Shaping an antibody against an AlpA family regulator

A tryptophan projects from a helix of the AlpA family phage regulatory protein of Aromatoleum aromaticum, a broad aromatic ring among lysine, arginine and glutamate side chains. This surface is the target for an antibody Fv, made of the variable domains of a heavy chain (HC) and a light chain (LC). All structures and binding outcomes here are computed predictions, not measurements.

The target sequence is: MSSSATTHAIELGTVKDVAAILTIHEKTVWRWMREDDTFPRQIRLSSACSRWDLNAVRAWIAGRVEVQQ

The starting design is: VH: QVQLVESGGGLVQPGGSLRLSCAASGLTLEFYYMNWVRQAPGKGLEWVSVISLRGYTTYADSVKGRFTISRHNSKNTLYLEMNSLRPEDTAVYYCARDDAEYDTGMDVWGQGTTVTVSS VL: DIQLTQSPSSLSASVGDRVTITCQASQDIGSYLNWYQQKPGKAPKLLIYDANNLHTGVPSRFSASGSGTDFTFTISSLQPEDIATYYCQHDGSGPDGRYTFGGGTKVEIK

In silico complex, binder last:
């Protein structure tokens, strides 16, 4: 039985998927990426194709909830 | 009533400096993205610079390194410091509010202040 | 690096005519495009945001549509007070983060 690392699949999402996870507008995803050095960076698959590691997005928000609590 | 009023425009020699002000009433500037947009005589609109809620700034390539956007929270005033002015900087300069909460674009504009760069 | 190309650069139409203006982006900008009206001697005024949303207080004869690279702006029945120059504008949302205006379309009454 493998550790959690081997069961952890890369899950890529669009800006819409990021916005849905965080319950914010798409434009806010772009603004936070520019203004917050801790916010997950886009992965440019091409000039017209940007994705996020959705596990990184979930980890980011989980870390912020923990600090504020 | 929400209002933006620009001032500080005037005639300046090439290579000179000028500081524009945009005074706000009826809104607190630090809660908005604030923009400078300019319009050369007989030409279209050209975006110049923006300052975000957290103070991050971005500039058009044509002014980068020469212009500095800033704000003074207690005065509720936006600034544009312009150095190394060139004749092509001649324009009417507008300040404009972008509502970051509703993402509605530049929904409040001042009436502009005129900068003329000429010998 | 995003360029917006408006067509036409100018037009004349009669009161009551349907007027259509196009804006083409040099790359896919999703729906992150706004439309502004500028009357002679006045500051610009926001009409439409995010491709097709009518800003508060803007008459319903104004509308817009599009996504990706091709956008249209329509005045369903031109009125005398619609004499203005119209600008499309990308609001910096998206991967490149830069605000850009189109070249403008001057609308006149015949």
């Amino acid at each position: 039985m493998s550790s959690s690392a081997t069961t952890h699949a890369i899950e890529l999402g669009t800006v819409k998927d990021v916005a849905a996870i965080l319950t914010i507008h798409e434009k806010t995803v772009w603004r936070w990426m520019r203004e917050d050095d801790t916010f997950p960076r886009q992965i440019r698959l091409s000039s017209a194709c940007s994705r996020w590691d959705l596990n990184a997005v979930r980890a980011w928000i989980a870390g912020r909830v923990e600090v504020q609590q | 009533q929400v209002q933006l009023v620009e001032s500080g425009g005037g005639l300046v020699q090439p290579g000179g400096s000028l500081r524009l002000s945009c005074a706000a009433s009826g809104l607190t500037l630090e809660f908005y993205y604030m923009n400078w947009v300019r319009q050369a005589p007989g030409k279209g609109l050209e975006w110049v610079s923006v300052i975000s809620l957290r103070g991050y700034t971005t500039y058009a390539d044509s002014v980068k390194g020469r212009f500095t956007i800033s704000r003074h929270n207690s005065k509720n005033t936006l600034y544009l410091e312009m150095n190394s002015l060139r004749p092509e900087d001649t324009a009417v300069y507008y300040c404009a509010r972008d509502d970051a909460e509703y993402d509605t674009g530049m929904d409040v504009w001042g009436q502009g202040t005129t900068v003329t760069v000429s010998s | 690096d995003i360029q917006l190309t408006q067509s036409p650069s100018s037009l004349s139409a009669s009161v009551g005519d349907r007027v259509t203006i196009t804006c083409q982006a040099s790359q896919d900008i999703g729906s992150y495009l706004n439309w502004y009206q500028q009357k002679p001697g006045k500051a610009p005024k926001l009409l439409i945001y995010d491709a097709n949303n009518l800003h508060t207080g803007v008459p319903s004869r104004f509308s817009a549509s599009g996504s990706g690279t091709d956008f249209t702006f329509t005045i369903s029945s031109l009125q005398p007070e619609d004499i203005a120059t119209y600008y499309c504008q990308h609001d910096g949302s998206g991967p490149d983060g830069r605000y850009t205006f189109g070249g403008g379309t001057k609308v006149e009454i015949k």

Numbering runs sequentially along each chain and follows no antibody scheme. Binder residues are marked HC or LC, and unmarked residues belong to the target.

At the outset, LC D50 and LC D91 form salt bridges with K27, while LC Y32, LC S93 and LC P95 gather around the tryptophan, W30. LC D96 pairs with R44 and HC D103 with R31, and HC Y33, HC S52 and HC Y56 meet E35. Each step is compared with the working design, the best one found up to that point.

Step 1 makes the change HC D103->Y, and predicted affinity turns out higher. The aspartate, in CDR-H3, pairs with R31 and touches K27. The tyrosine gives up the salt bridge but lies across H25, K27, T28 and R31, with a hydrogen bond to T28. LC Y32 also settles against E26, and the backbone of LC G94 bonds to R34. Broader coverage of the helix seems to outweigh the lost charge pair, and the change is kept.

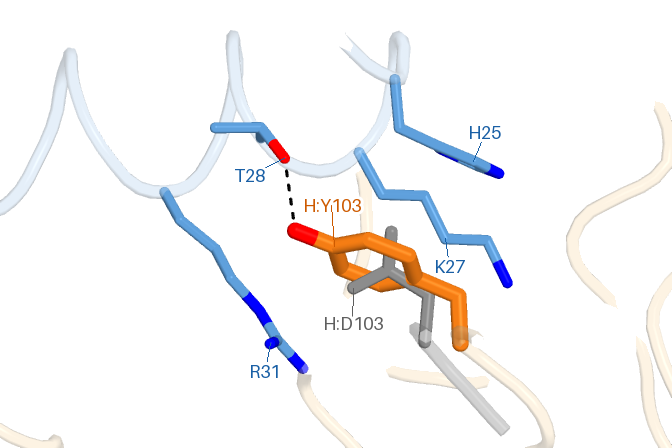
HC D103->Y, with the old side chain in gray, the new one in orange, and target residues H25, K27, T28 and R31 in blue. Each close-up shows one of several predicted models, with close polar atoms joined by dashes; the discussion ignores those that don't recur across predictions.

Step 2, HC S52->N, gives predicted binding that is probably indistinguishable from the working design's. This CDR-H2 serine now only grazes E35, whereas asparagine rests against it and makes a hydrogen bond. The bond may merely repay the cost of taking polar groups out of water. Serine stays.

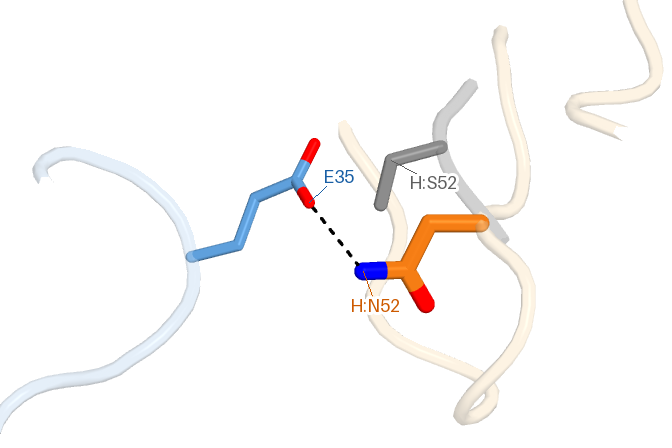
HC S52->N beside target residue E35.

In step 3, HC Y33->E + LC Y32->R + LC D91->E is likely a major setback. HC Y33 ordinarily leans on R31 and bonds to E35, LC Y32 fits against E26, K27 and W30, and LC D91 pairs with K27. The variant cannot be placed reliably on the target, so its contacts are unknown. Losing both rings while putting like charges near E35 and K27 is a plausible cause, but the three effects cannot be separated here. None is kept.

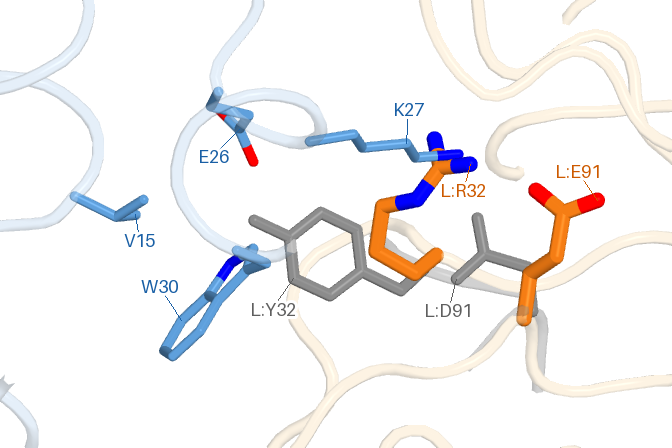
LC Y32->R + LC D91->E, laid onto the earlier design's pose, with target residues V15, E26, K27 and W30.

The HC D98->H variant of step 4 is predicted to bind less tightly than the working design. The CDR-H3 aspartate has a salt bridge to R31, while histidine finds no lasting contact. HC Y33 and HC Y103 also lose their packing on R31, which suggests that the acid helps position the arginine in this design. The aspartate is retained.

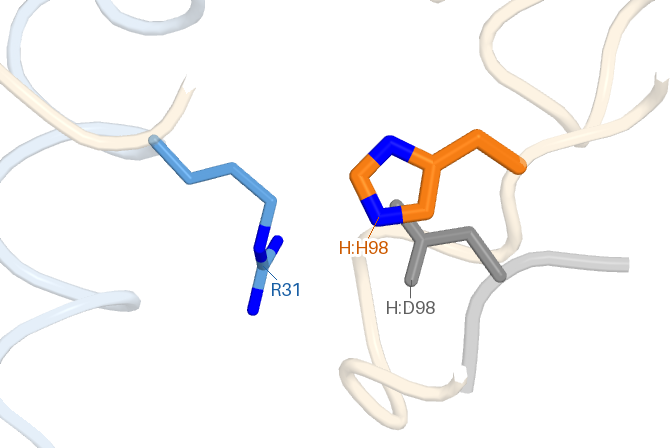
HC D98->H beside target residue R31.

In step 5, the LC D91->S + LC S93->R + LC P95->F variant is a far weaker predicted binder than the working design. These CDR-L3 changes remove an acid paired with K27, put a positive charge near that lysine, and replace a rigid proline lying on W30 and R44. No dependable arrangement of the complex emerges. Any of the three could contribute, and all are dropped.

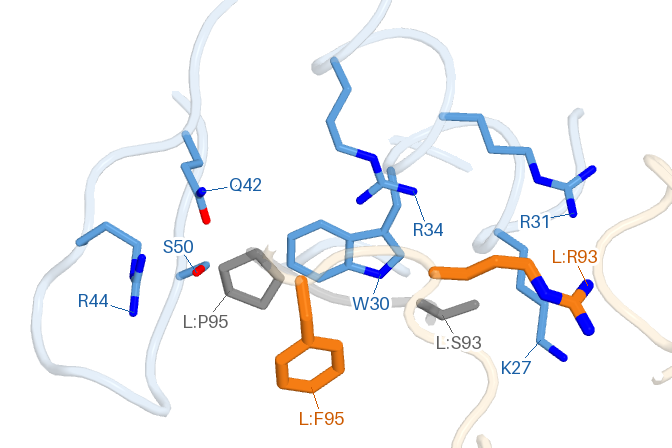
LC S93->R + LC P95->F, laid onto the earlier design's pose, with target residues including K27, W30, R31, R34 and R44.

Following HC F31->N in step 6, computed affinity is essentially unchanged. Neither side chain at this CDR-H1 position keeps contact with the target, which probably explains why so different a residue matters so little. Phenylalanine remains.

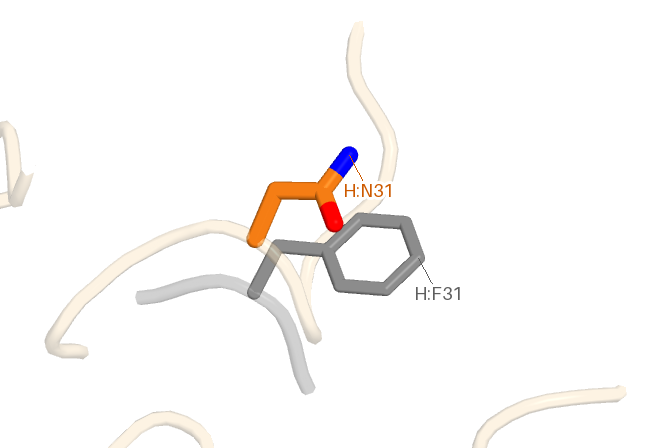
HC F31->N, with no target residue near enough to be drawn.

Step 7, LC G94->L, probably loosens the modelled binding. The backbone hydrogen bond to R34 survives, but neighbouring CDR-L3 contacts shift: LC P95 leaves R44 and meets M33, and the LC S93 backbone bonds to R34. HC Y56 also gains a bond to the E35 backbone. Glycine may allow a loop shape that leucine strains, at a cost the new contacts do not cover. Glycine is kept.

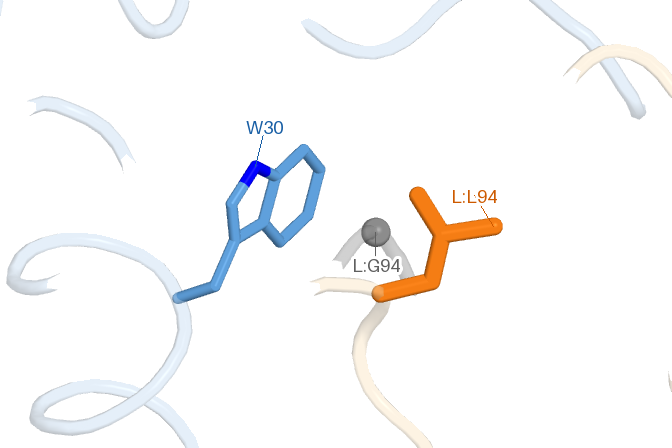
LC G94->L near target residue W30.

In step 8, LC D50->S + LC S93->R + LC G94->R is likely a severe setback. It removes the CDR-L2 salt bridge to K27 and adds arginines at CDR-L3 positions touching K27 and R34. The binder's position becomes uncertain. Repulsion from this basic helix is a reasonable inference, though no single change can be blamed, and the set is discarded.

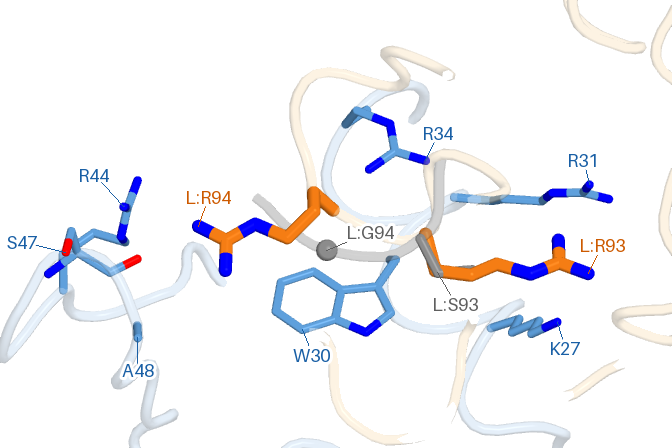
LC S93->R + LC G94->R, laid onto the earlier design's pose, with target residues including K27, W30, R31, R34 and R44.

The LC P95->I variant of step 9 is expected to bind about as tightly as the working design. Proline rests on W30 and R44, whereas isoleucine holds no consistent contact, and the backbone bond from LC G94 to R34 disappears too. The contacts do not explain why these losses are tolerated. Proline stays.

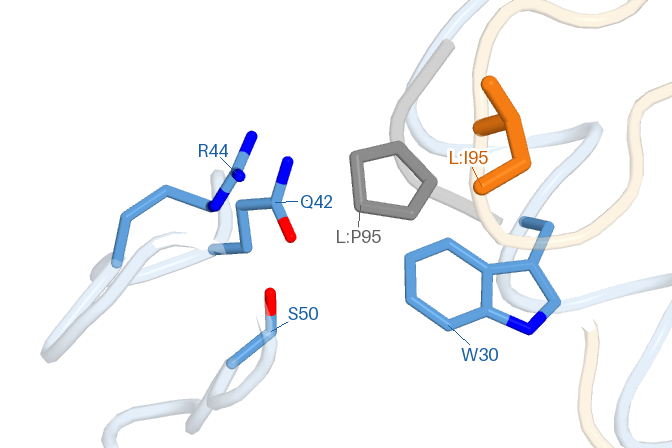
LC P95->I with target residues W30, Q42, R44 and S50.

In step 10, the LC D91->N variant, set against the working design, is a much weaker predicted binder. Where the aspartate forms a salt bridge with K27, the variant yields no trustworthy complex at all. Asparagine has nearly the same size and shape but no charge, so the comparison points to the negative charge as the feature that matters. The change is rejected.

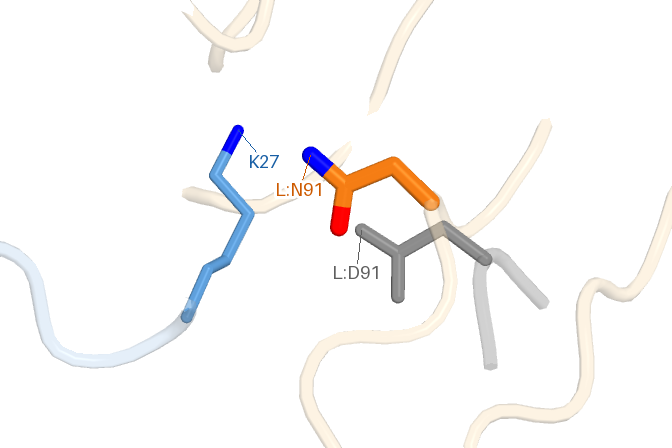
LC D91->N beside target residue K27.

After LC Y32->R in step 11, predicted affinity turns out far lower. This CDR-L1 tyrosine lies against E26, K27 and W30 and hydrogen bonds to E26 and W30. With arginine, the binder has no well-defined placement, presumably because a flexible cation beside K27 cannot stand in for the ring and its hydroxyl. This part of step 3 is thus damaging even alone, and tyrosine remains.

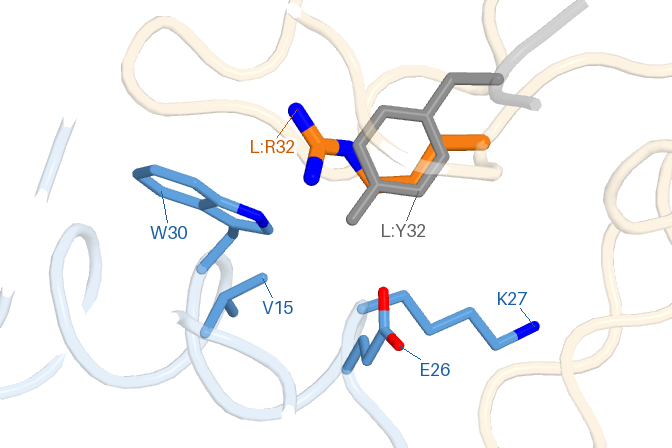
LC Y32->R with target residues V15, E26, K27 and W30.

Step 12, LC S93->W, probably tightens the modelled binding. Serine at this CDR-L3 position touches K27, while the larger indole spans K27 and R31. Lysine and arginine have long hydrocarbon stems, which likely suit an aromatic face. Elsewhere, HC S52 and HC L53 gain hydrogen bonds to E35, while R31 loses its packing with HC Y103 and its salt bridge with HC D98. That bridge, which looked useful in step 4, appears dispensable in this setting. The tryptophan joins the working design.

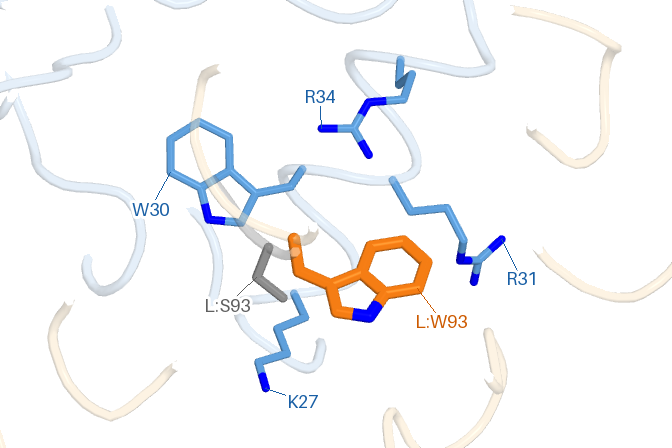
LC S93->W with target residues K27, W30, R31 and R34.

In step 13, HC S52->T is likely a wash. Threonine keeps a hydroxyl and the hydrogen bond to E35, although HC Y33 no longer presses against that glutamate. The extra methyl group brings no evident benefit, and the working design stands.

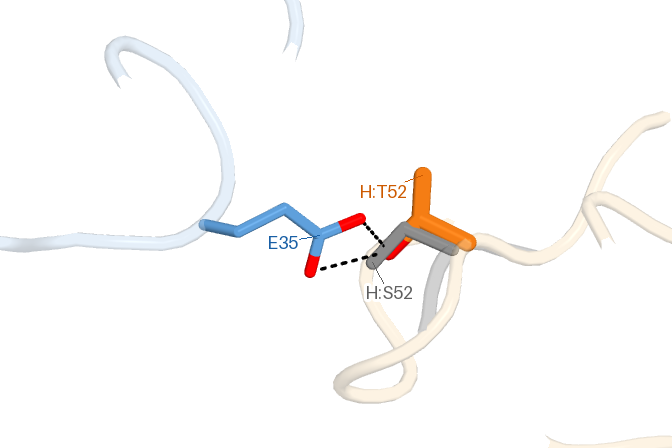
HC S52->T beside target residue E35.

The HC S52->T + HC A100->V + LC G97->F variant of step 14 is predicted to bind more tightly than the working design. In CDR-H3, valine lies against R31, where alanine offered a backbone hydrogen bond. In CDR-L3, phenylalanine covers R34, which glycine scarcely reached, and LC W93 now meets W30 as well. Meanwhile HC T52 only brushes E35, HC L53 leaves it, and LC G92 loses its backbone bond to R34. Since threonine alone was neutral, the gain plausibly comes from added nonpolar packing on the arginines, but neither larger residue can be credited individually. All three changes are carried forward.

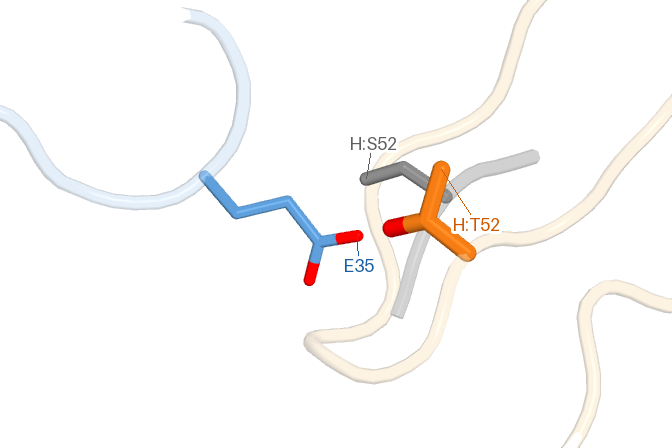
HC S52->T, one of the changes in this step, with target residue E35.

In step 15, the LC D91->W variant is a far weaker predicted binder than the working design. The salt bridge to K27 gives way to a glancing touch. Packing is also lost between LC Y32 and E26, HC Y33 and R31, and HC Y56 and E35, and new CDR-H2 bonds to E35 do not compensate. As with asparagine, the missing charge is the likely problem, here perhaps compounded by bulk. Aspartate is retained.

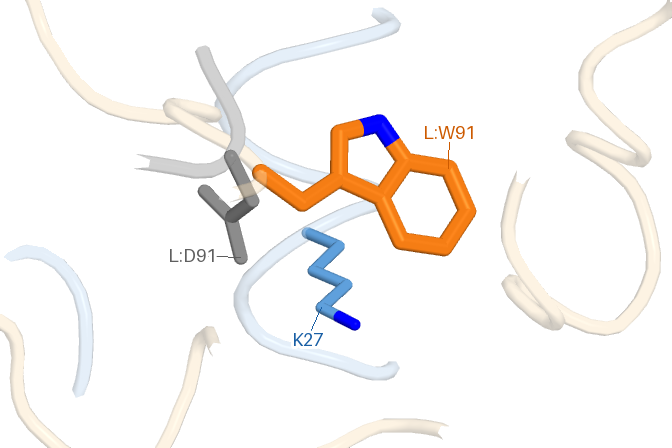
LC D91->W beside target residue K27.

With HC Y56->W + HC Y103->E + LC Y32->G in step 16, computed affinity falls sharply. HC W56 leaves E35 and only skims R34. HC E103 still touches K27 and bonds to T28 but covers less of the site, and LC G32 retains almost nothing of the tyrosine's fit against E26, K27 and W30. A new salt bridge from HC R54 to D37 does not rescue the variant. Lost aromatic packing probably accounts for much of the decline, and the set is dropped.

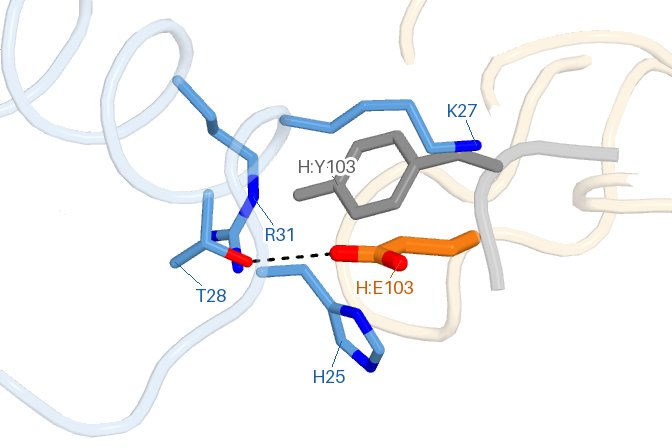
HC Y103->E with target residues H25, K27, T28 and R31.

Step 17, HC Y56->I, leaves predicted binding probably level with the working design's. Isoleucine rests against E35 as tyrosine does, suggesting that this CDR-H2 contact needs no ring. With nothing gained, tyrosine stays.

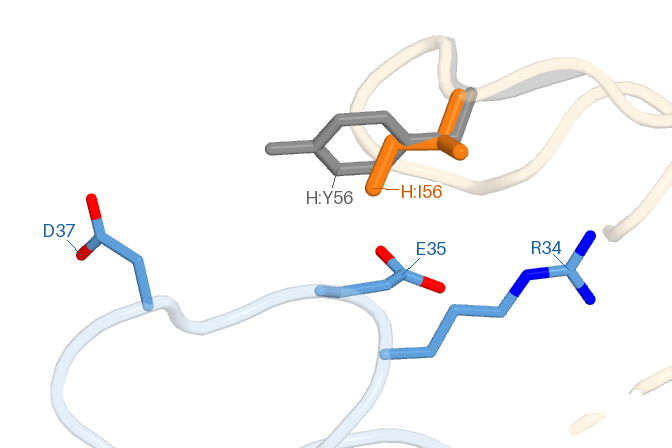
HC Y56->I with target residues R34, E35 and D37.

In step 18, HC Y103->I is likely a large setback. The tyrosine now lies on H25, K27 and T28 and hydrogen bonds to T28 and R31, whereas isoleucine makes no stable contact. HC Y33 and HC Y56 lose packing too, although HC L53 gains contact with E35 and HC R54 with D37. Read alongside step 1, this suggests that the position needs tyrosine's reach, flat face or hydroxyl, and that nonpolar character alone is insufficient. The change is rejected.

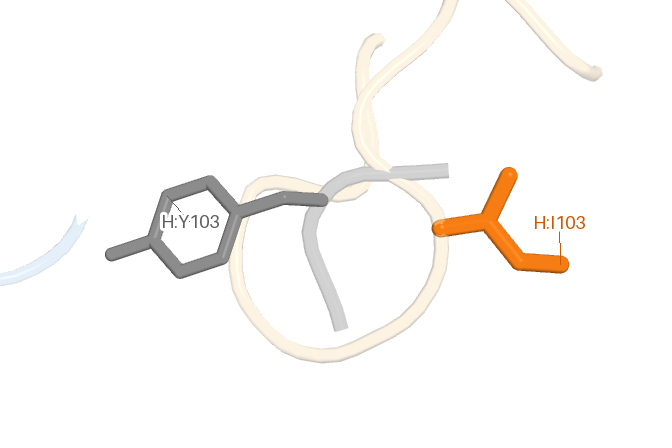
HC Y103->I, with the earlier binder laid onto the new pose and no target residue near enough to be drawn.

The best design overall is the one from step 14, carrying HC S52->T + HC A100->V + HC D103->Y + LC S93->W + LC G97->F. It is predicted to bind far better than the starting design, with moderate confidence in the modelled interface.

Its sequence is: VH: QVQLVESGGGLVQPGGSLRLSCAASGLTLEFYYMNWVRQAPGKGLEWVSVITLRGYTTYADSVKGRFTISRHNSKNTLYLEMNSLRPEDTAVYYCARDDVEYYTGMDVWGQGTTVTVSS VL: DIQLTQSPSSLSASVGDRVTITCQASQDIGSYLNWYQQKPGKAPKLLIYDANNLHTGVPSRFSASGSGTDFTFTISSLQPEDIATYYCQHDGWGPDFRYTFGGGTKVEIK

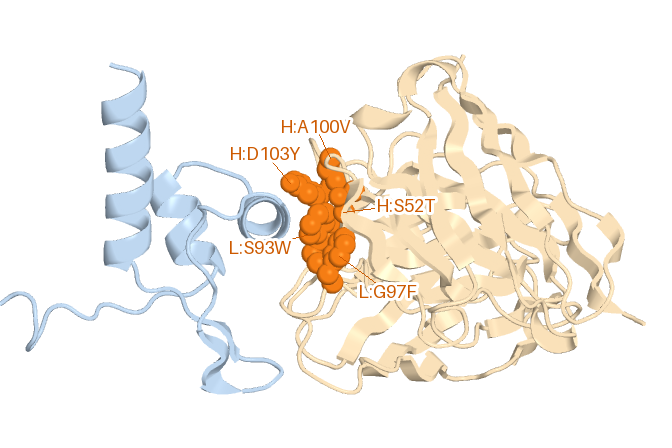
The whole final complex, with the target in pale blue, the binder in pale orange, and side chains that differ from the start as orange spheres.

The predictions favor a binder that surrounds K27 with both negative charge and aromatic surface. Aspartate at LC 91 is the best-supported charge partner, and LC D50 shares that role, though it is never changed alone. Tyrosines at LC 32 and HC 103 combine packing with hydrogen bonds, the first toward E26 and W30 and the second toward T28 and R31. Tryptophan at LC 93 spans K27, W30 and R31. Nonpolar side chains at HC 100 and LC 97, lying on R31 and R34, are favored as part of a group. HC Y33 on R31 and E35, HC R54 on E35 and LC D96 on R44 extend the interface, with their individual worth untested.

There is latitude at HC 31, HC 52, HC 56 and LC 95, where the single changes tried make little difference. The predictions disfavor neutralizing LC D91, replacing LC Y32 or HC Y103, and combinations that strip acids from the light chain while adding arginines against this basic helix. Less strongly, they prefer glycine to leucine at LC 94 and aspartate to histidine at HC 98.